User: What surface of the target does the binder cover?

Expert: It covers a mostly hydrophobic face formed by helices of a DoxX family protein from Gordonia, with arginines at both ends. No measurements enter this discussion; every structure and effect is a prediction.

User: The binder is a 63-residue minibinder, and these are the sequences.

Target: MSLLAGAGRALTGLPYIRMGYASASAPGPRVEMAAPLLDKVRAVVPLPVDDAVLVRASGGAMVVGGTMVASSLATRSGAALVAATLVPTTLAGHAFWKETDPAARTQMRTQFLKNTAMLGGLLVIAGST

Starting binder, the initial running best: PSKREKLEAAKKEAFEKYQEVVYQLENNGMNEKTDKAMIEFFFSLVKVLFAIIEVMIEEAEEQ

This is the structural model for those sequences.
């Protein structure tokens, strides 16, 4: 395994481990941000646990997936897991089309694009054969 | 269609949505049409994700 390849996997996985740990250990504002999305999900699927548990679980999944990518042991599965957590995270936190304040909308649009790029990179990893 | 064929179709759709984002940026800049194209591109990637997961499950079942 080359040093460059190992560094690349670590740099890819580490941000998700950090983000996931924050959501798992101190979900706070993320619970309020996720509530509108989770309410819509509950309209079609039973979610029998509270929003804080779901945010913590999503964070835990992100930690696990990021670790799998960084460790190279289950890189494809780890990338898919992180991607699966990134989708609802992006919709909950960066739905720029719902924001009316121009400065906040621009910031949310930028974050949406960044998360879209991250999702694309994760899909390349997950889809590798 | 097979799971792999569904994946290739989803990838093709995602590339077409990406081309639409580029087209809107080049012709209209950051406006509502470009915003719509970006949102559609994001969801096309979500379709690719589900297709990849289906292929991964199929591969695991074959082993």
């Amino acid at each position: 395994m080359s040093l460059l390849a190992g560094a690349g996997r670590a740099l890819t996985g580490l941000p998700y481990i950090r983000m996931g740990y924050a959501s798992a250990s101190a979900p706070g504002p993320r619970v309020e941000m996720a509530a509108p999305l989770l309410d819509k999900v509950r309209a079609v699927v039973p979610l029998p646990v509270d929003d804080a548990v779901l945010v913590r679980a999503s964070g835990g999944a992100m930690v696990v997936g990021g670790t799998m990518v960084a460790s190279s042991l289950a890189t494809r599965s780890g990338a898919a897991l992180v991607a699966a957590t990134l989708v609802p995270t992006t919709l909950a936190g960066h739905a720029f089309w719902k924001e009316t304040d121009p400065a906040a909308r621009t910031q949310m649009r930028t974050q949406f694009l960044k998360n879209t790029a991250m999702l694309g990179g994760l899909l390349v990893i997950a889809g590798s054969t | 269609p097979s799971k792999r064929e569904k994946l290739e179709a989803a990838k093709k759709e995602a590339f077409e949505k990406y081309q639409e984002v580029v087209y809107q940026l080049e012709n209209n800049g950051m406006n509502e049409k470009t915003d719509k194209a970006m949102i559609e591109f994001f969801f096309s990637l979500v379709k690719v994700l589900f297709a990849i997961i289906e292929v991964m499950i199929e591969e695991a079942e074959e082993q």

Every substitution is in the binder. What happens with aspartate 35 to leucine and leucine 45 to asparagine?

Expert: The binder's Asp35 touches the target's Phe96 and forms salt bridges with Arg105 and Arg109, while its Leu45 meets the target's Leu119 and Leu123. Predicted affinity decreases sharply, and no reliable complex emerges. Losing a charge partner and putting an amide among leucines could both hurt.

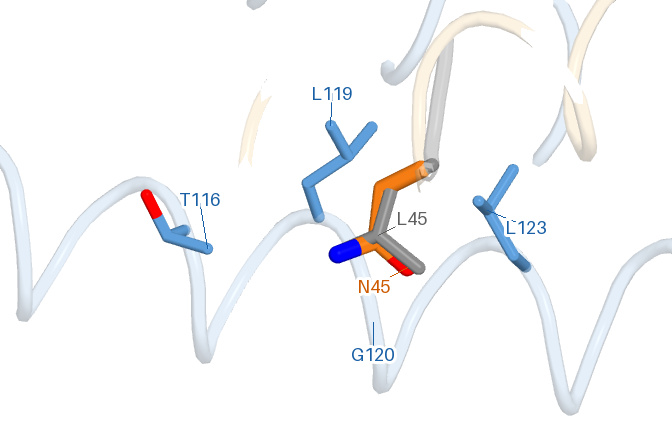
Leucine 45 to asparagine near target Leu119 and Leu123, with the old side chain gray, the new one orange and target residues blue. Only one of the repeated predictions is pictured each time, with dashes for its possible hydrogen bonds; some don't hold up in repeat predictions, and the text doesn't count them.

User: What about phenylalanine 43 to methionine with methionine 56 to tryptophan?

Expert: Phe43 rests against target Leu91, and Met56 against target Arg76 and Ser77. Predicted affinity decreases. Met43 only grazes Leu91. Trp56 adds target Ala80 and Ala126, but binder Ile52 loses Leu123 and Gly127, and binder Glu59 loses its salt bridge to Arg76. The bulky ring may displace this end of the helix.

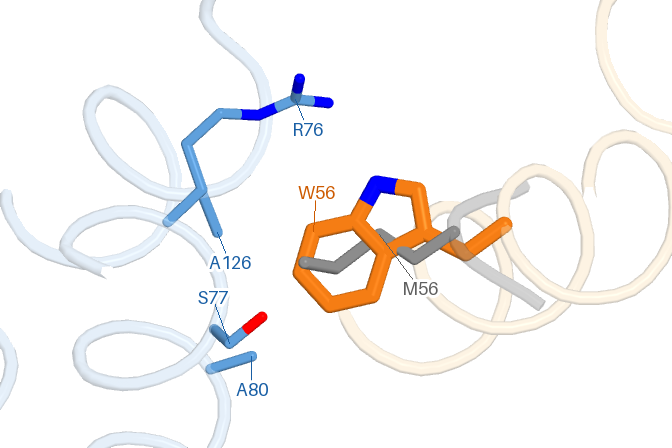
Methionine 56 to tryptophan beside target Arg76, Ser77, Ala80 and Ala126.

User: And leucine 45 to proline with isoleucine 52 to valine?

Expert: Leu45 covers target Leu119 and Leu123; Ile52 reaches Leu123, Ala126 and Gly127. There is a large decrease in predicted affinity, with no dependable placement. Proline, lacking a backbone amide hydrogen, probably disrupts the binder's second helix, which carries most of the interface.

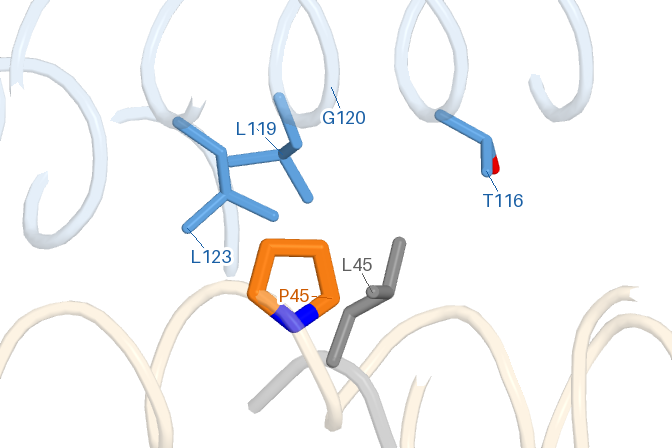
Leucine 45 to proline near target Leu119 and Leu123.

User: How does phenylalanine 42 to leucine with methionine 56 to threonine fare?

Expert: Phe42 nestles among target Val87, Thr90, Leu91, Phe112, Thr116 and Leu119, and Met56 meets Arg76 and Ser77. Predicted affinity decreases steeply, leaving the pose uncertain. Both replacements are smaller and may leave gaps.

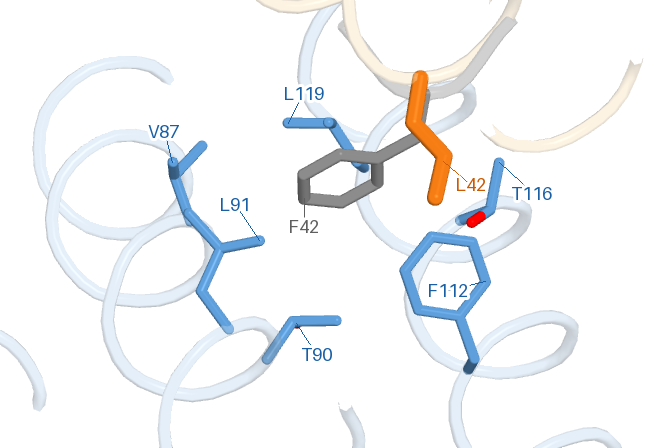
Phenylalanine 42 to leucine, overlaid on the earlier pose among target Val87, Leu91, Phe112 and Leu119.

User: What of methionine 38 to isoleucine with phenylalanine 41 to leucine?

Expert: Met38 touches target Arg109 and Leu113, and Phe41 touches Thr116. Predicted affinity is essentially unchanged, so the running best stands. Ile38 trades Arg109 for Phe112, and Leu41 keeps Thr116, suggesting that these hydrophobic replacements do comparable work.

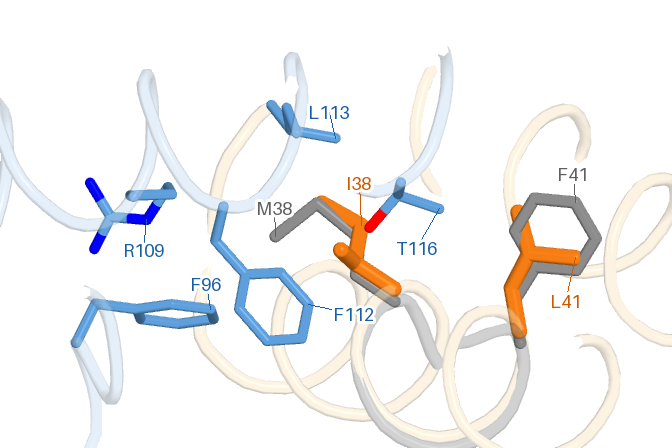
Methionine 38 to isoleucine and phenylalanine 41 to leucine near target Phe112, Leu113 and Thr116.

User: Suppose we take phenylalanine 42 to methionine and glutamate 59 to histidine.

Expert: Phe42 fills the pocket around target Leu91 and Phe112, while Glu59 pairs with Arg76. Predicted affinity decreases greatly, and the binder finds no convincing position. Flexible methionine may imitate the ring poorly, and histidine lacks the negative charge.

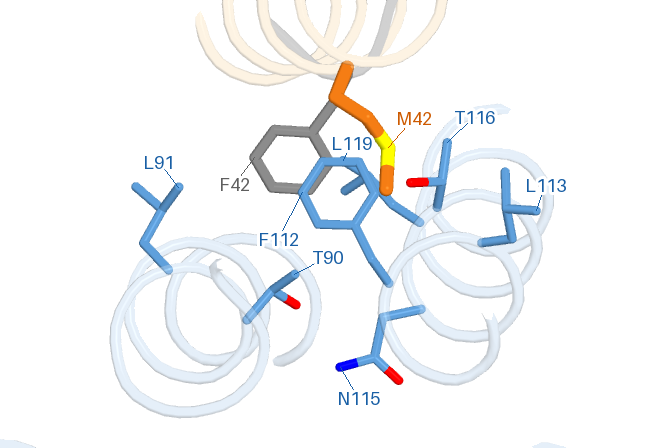
Phenylalanine 42 to methionine, overlaid on the earlier pose near target Leu91, Phe112 and Leu119.

User: What does isoleucine 39 to alanine with leucine 49 to phenylalanine do?

Expert: Ile39 lies against target Phe96 and Trp97, and Leu49 against Ala83, Ala84 and Leu123. The mutant shows a large decrease in predicted affinity and cannot be placed reliably. Alanine probably falls short of the aromatics, while phenylalanine may crowd the alanine patch.

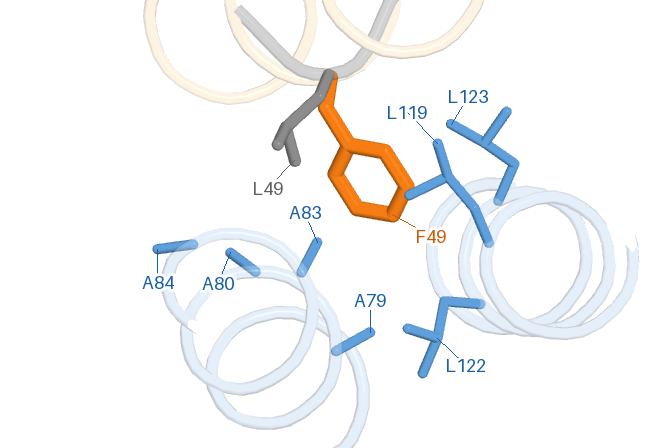
Leucine 49 to phenylalanine near target Ala83, Ala84 and Leu123.

User: And phenylalanine 42 to tyrosine with methionine 56 to arginine?

Expert: Phe42 occupies its largely nonpolar pocket, and Met56 adjoins target Arg76 and Ser77. Predicted affinity decreases. Tyr42 keeps target Thr90, Leu91, Phe112 and Leu119 but loses Val87 and Thr116; Arg56 makes no lasting contact. The hydroxyl may shift the ring, and Arg76 may repel the new positive charge.

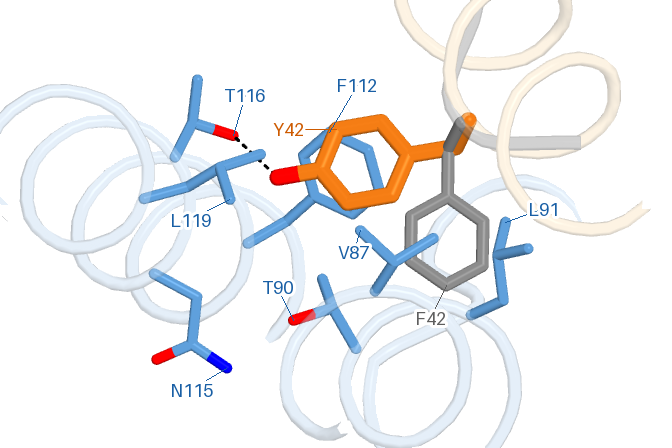
Phenylalanine 42 to tyrosine near target Thr90, Leu91 and Phe112, with the old binder overlaid on the new pose.

User: How about arginine 4 to glutamine with phenylalanine 42 to leucine?

Expert: Arg4, in the binder's first helix, just brushes target Thr129, whereas Phe42 sits deep in the interface. Predicted affinity decreases heavily, with no trustworthy pose. An underfilled pocket is the likelier cause, though the substitutions are not separated.

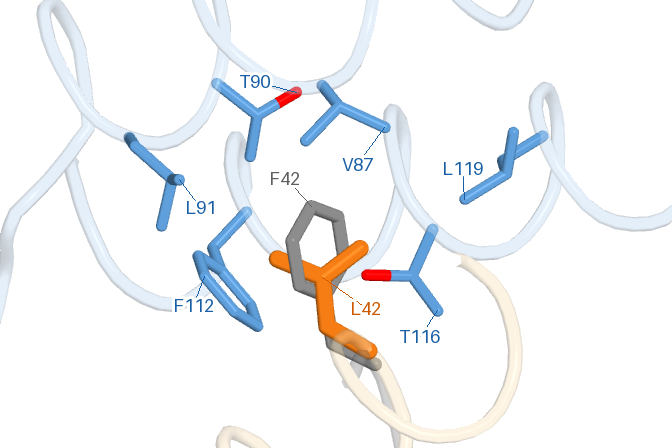
Phenylalanine 42 to leucine among target Val87, Leu91, Phe112 and Leu119.

User: What follows from aspartate 35 to phenylalanine, phenylalanine 42 to valine and leucine 49 to phenylalanine?

Expert: These residues respectively engage the target's Arg105 and Arg109, its Phe112 pocket and its alanine patch. A steep decrease in predicted affinity follows, and the arrangement is unresolved. Lost salt bridges, a cavity and crowding are all plausible causes.

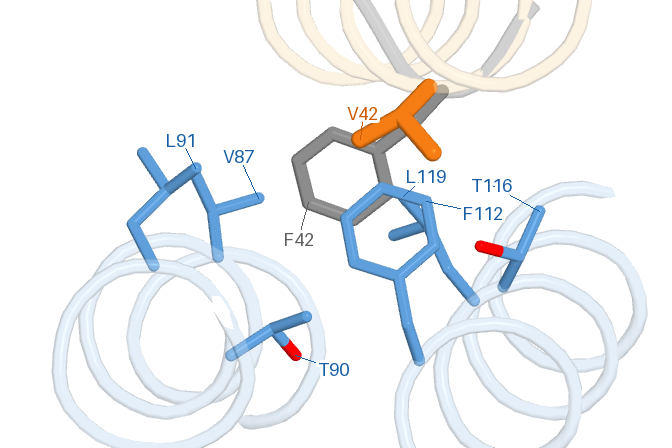
Phenylalanine 42 to valine, overlaid on the earlier pose near target Leu91, Phe112 and Leu119.

User: Consider aspartate 35 to glutamate, phenylalanine 42 to lysine and phenylalanine 43 to methionine.

Expert: Asp35 bridges to target Arg105 and Arg109, and both phenylalanines touch Leu91. Predicted affinity decreases drastically, and no credible complex forms. Glutamate preserves its site's charge, so burying lysine's charge in a greasy pocket is the stronger suspect.

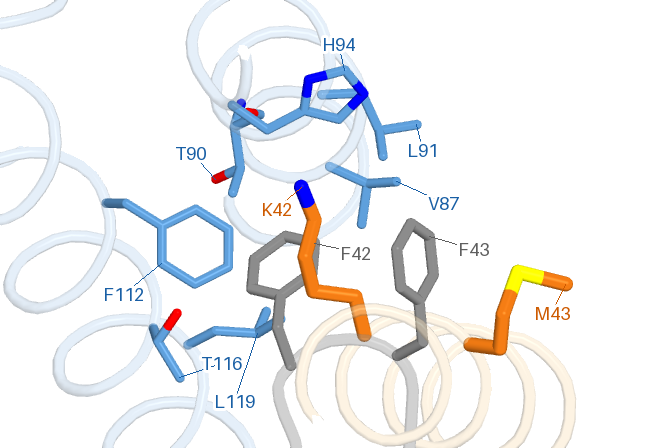
Phenylalanine 42 to lysine and phenylalanine 43 to methionine around target Leu91 and Phe112.

User: What about phenylalanine 42 to leucine, leucine 45 to tyrosine and glutamate 59 to aspartate?

Expert: Phe42 and Leu45 share target Leu119, and Glu59 reaches Arg76. For this mutant, predicted affinity decreases sharply and the docking is unclear. Besides the smaller pocket residue, tyrosine may be too bulky and aspartate too short.

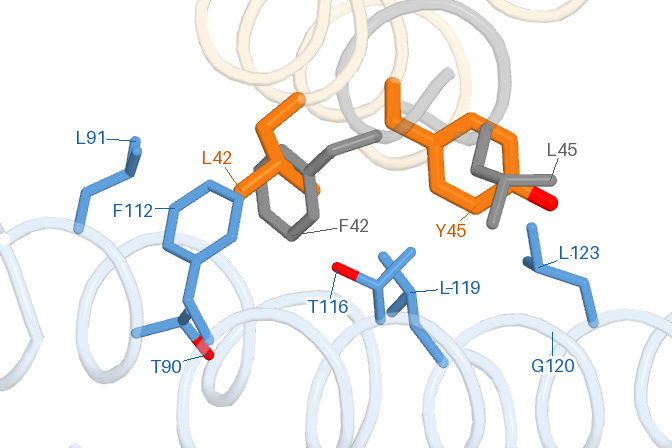
Phenylalanine 42 to leucine and leucine 45 to tyrosine near target Phe112, Leu119 and Leu123.

User: And phenylalanine 43 to tyrosine, leucine 45 to phenylalanine and leucine 49 to phenylalanine?

Expert: Phe43 meets target Leu91, while both leucines flank Leu123. The decrease in predicted affinity is large, without a settled pose. Every side chain grows, perhaps holding the binder's helix away from the target.

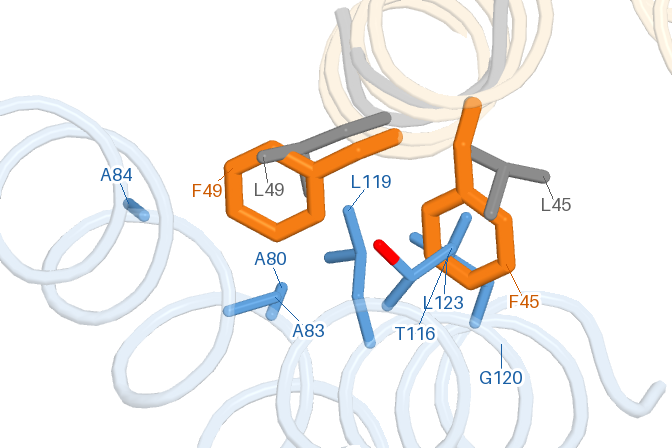
Leucine 45 to phenylalanine and leucine 49 to phenylalanine, overlaid on the earlier pose near target Ala83, Leu119 and Leu123.

User: What happens with lysine 3 to proline, methionine 38 to isoleucine and phenylalanine 41 to histidine?

Expert: Lys3 has no regular target partner, Met38 touches target Arg109 and Leu113, and Phe41 touches Thr116. Predicted affinity increases, making this mutant the running best. Ile38 meets Phe96, Phe112 and Leu113, His41 only skims Thr116, and Pro3 stays clear. Closer hydrophobic packing may help, but Ile38 brought no gain alongside Leu41, so it cannot take sole credit.

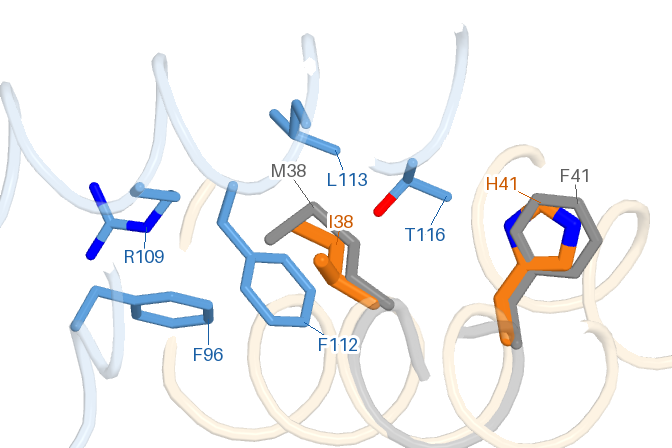
Methionine 38 to isoleucine and phenylalanine 41 to histidine near target Phe96, Phe112, Leu113 and Thr116.

User: From there, what does isoleucine 39 to leucine with glutamate 59 to tryptophan do?

Expert: Ile39 contacts target Phe96 and Trp97, and Glu59 pairs with Arg76. Predicted affinity decreases relative to the new running best. Leu39 keeps both aromatics and adds Phe112, but Trp59 finds no stable partner. The lost salt bridge probably outweighs the extra packing.

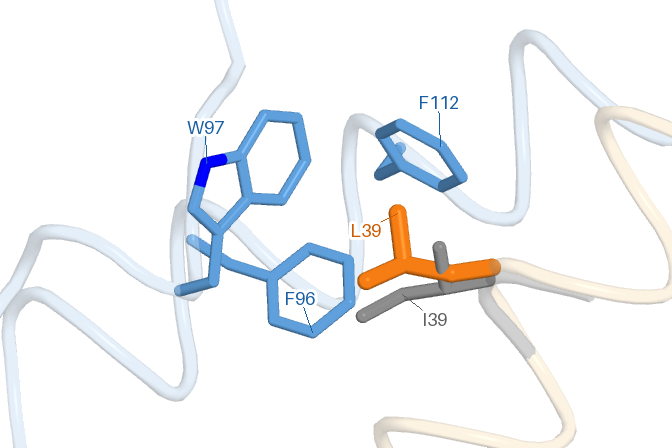
Isoleucine 39 to leucine beside target Phe96, Trp97 and Phe112.

User: How about phenylalanine 42 to leucine with phenylalanine 43 to isoleucine?

Expert: Phe42 fills the pocket, and Phe43 leans on target Leu91. Here predicted affinity decreases, although a pose survives. Leu42 retains Leu91, Phe112 and Thr116 but loses Val87, Thr90 and Leu119, while Ile43 disengages. The smaller side chains apparently cannot span what the rings covered.

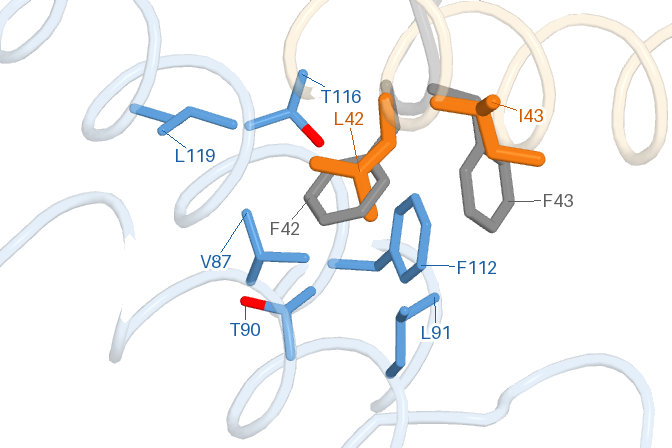
Phenylalanine 42 to leucine and phenylalanine 43 to isoleucine near target Val87, Leu91 and Phe112.

User: And lysine 33 to glutamate, leucine 49 to phenylalanine and isoleucine 52 to valine?

Expert: Lys33 makes no consistent contact, Leu49 covers target Ala83, Ala84 and Leu123, and Ile52 meets Leu123, Ala126 and Gly127. Predicted affinity decreases greatly. Phe49 adds Ala80, Val52 loses Leu123, and Glu33 remains unengaged. These modest changes hardly explain so large an effect, though the ring may fit awkwardly.

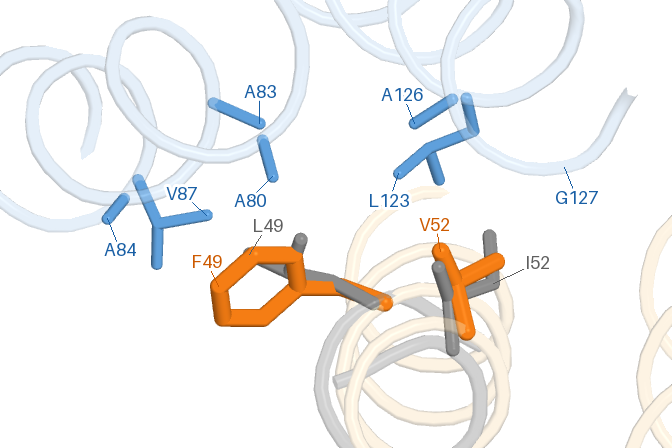
Leucine 49 to phenylalanine and isoleucine 52 to valine near target Ala80, Ala83, Leu123 and Ala126.

User: What about leucine 25 to tyrosine with methionine 56 to leucine?

Expert: Leu25 has no persistent target contact, and in the running best Met56 touches target Arg76, Ala80 and Ala126. Predicted affinity increases, and this mutant becomes the running best. Tyr25 stays off the target and Leu56 keeps only Arg76, while binder Ile38 gains Arg109 and binder Leu49 gains Ala80. The helix may seat better, but those gains also appear in less favored mutants, so the cause remains unclear.

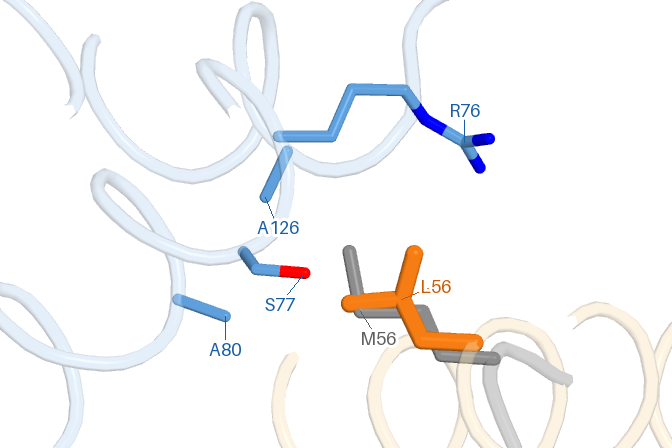
Methionine 56 to leucine near target Arg76, Ser77, Ala80 and Ala126.

User: Which design is best overall?

Expert: That last mutant, which carries Pro3, Tyr25, Ile38, His41 and Leu56. Its interface is confidently modelled, and it shows a large increase in predicted affinity over the start.

Final binder: PSPREKLEAAKKEAFEKYQEVVYQYENNGMNEKTDKAIIEHFFSLVKVLFAIIEVLIEEAEEQ

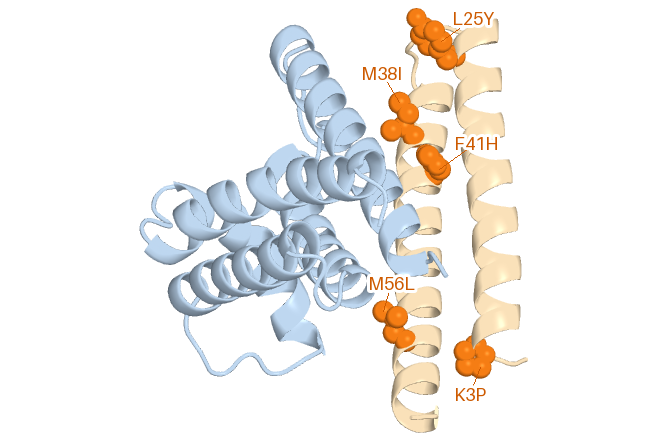
The whole final complex, with the target pale blue, the binder pale orange and side chains differing from the start as orange spheres.

User: What does this target want from a binder?

Expert: The predictions favor an unbroken helix with a hydrophobic stripe and an acidic residue at each end, though combined substitutions leave individual contributions uncertain. Binder Phe42 fills the central pocket, with Phe43 beside it on target Leu91; every mutant replacing either ring fares worse.

Medium-sized aliphatic side chains suit the rest. Binder Ile38 and Ile39 meet the aromatic cluster around target Phe96, and binder Val46 meets Val87. Binder Leu45, Val48, Leu49 and Ile52 surround target Leu123, while Leu56 lies against Arg76. At the ends, the predictions favor binder Asp35 facing target Arg105 and Arg109, and binder Glu59 facing Arg76. Binder position 41 appears more tolerant, accepting leucine or histidine.

They disfavor shrinking the side chain at binder position 42 or making it polar, placing aromatics at 45 or 49, using tryptophan or arginine at 56, putting proline within the contact helix, and giving up the salt bridges.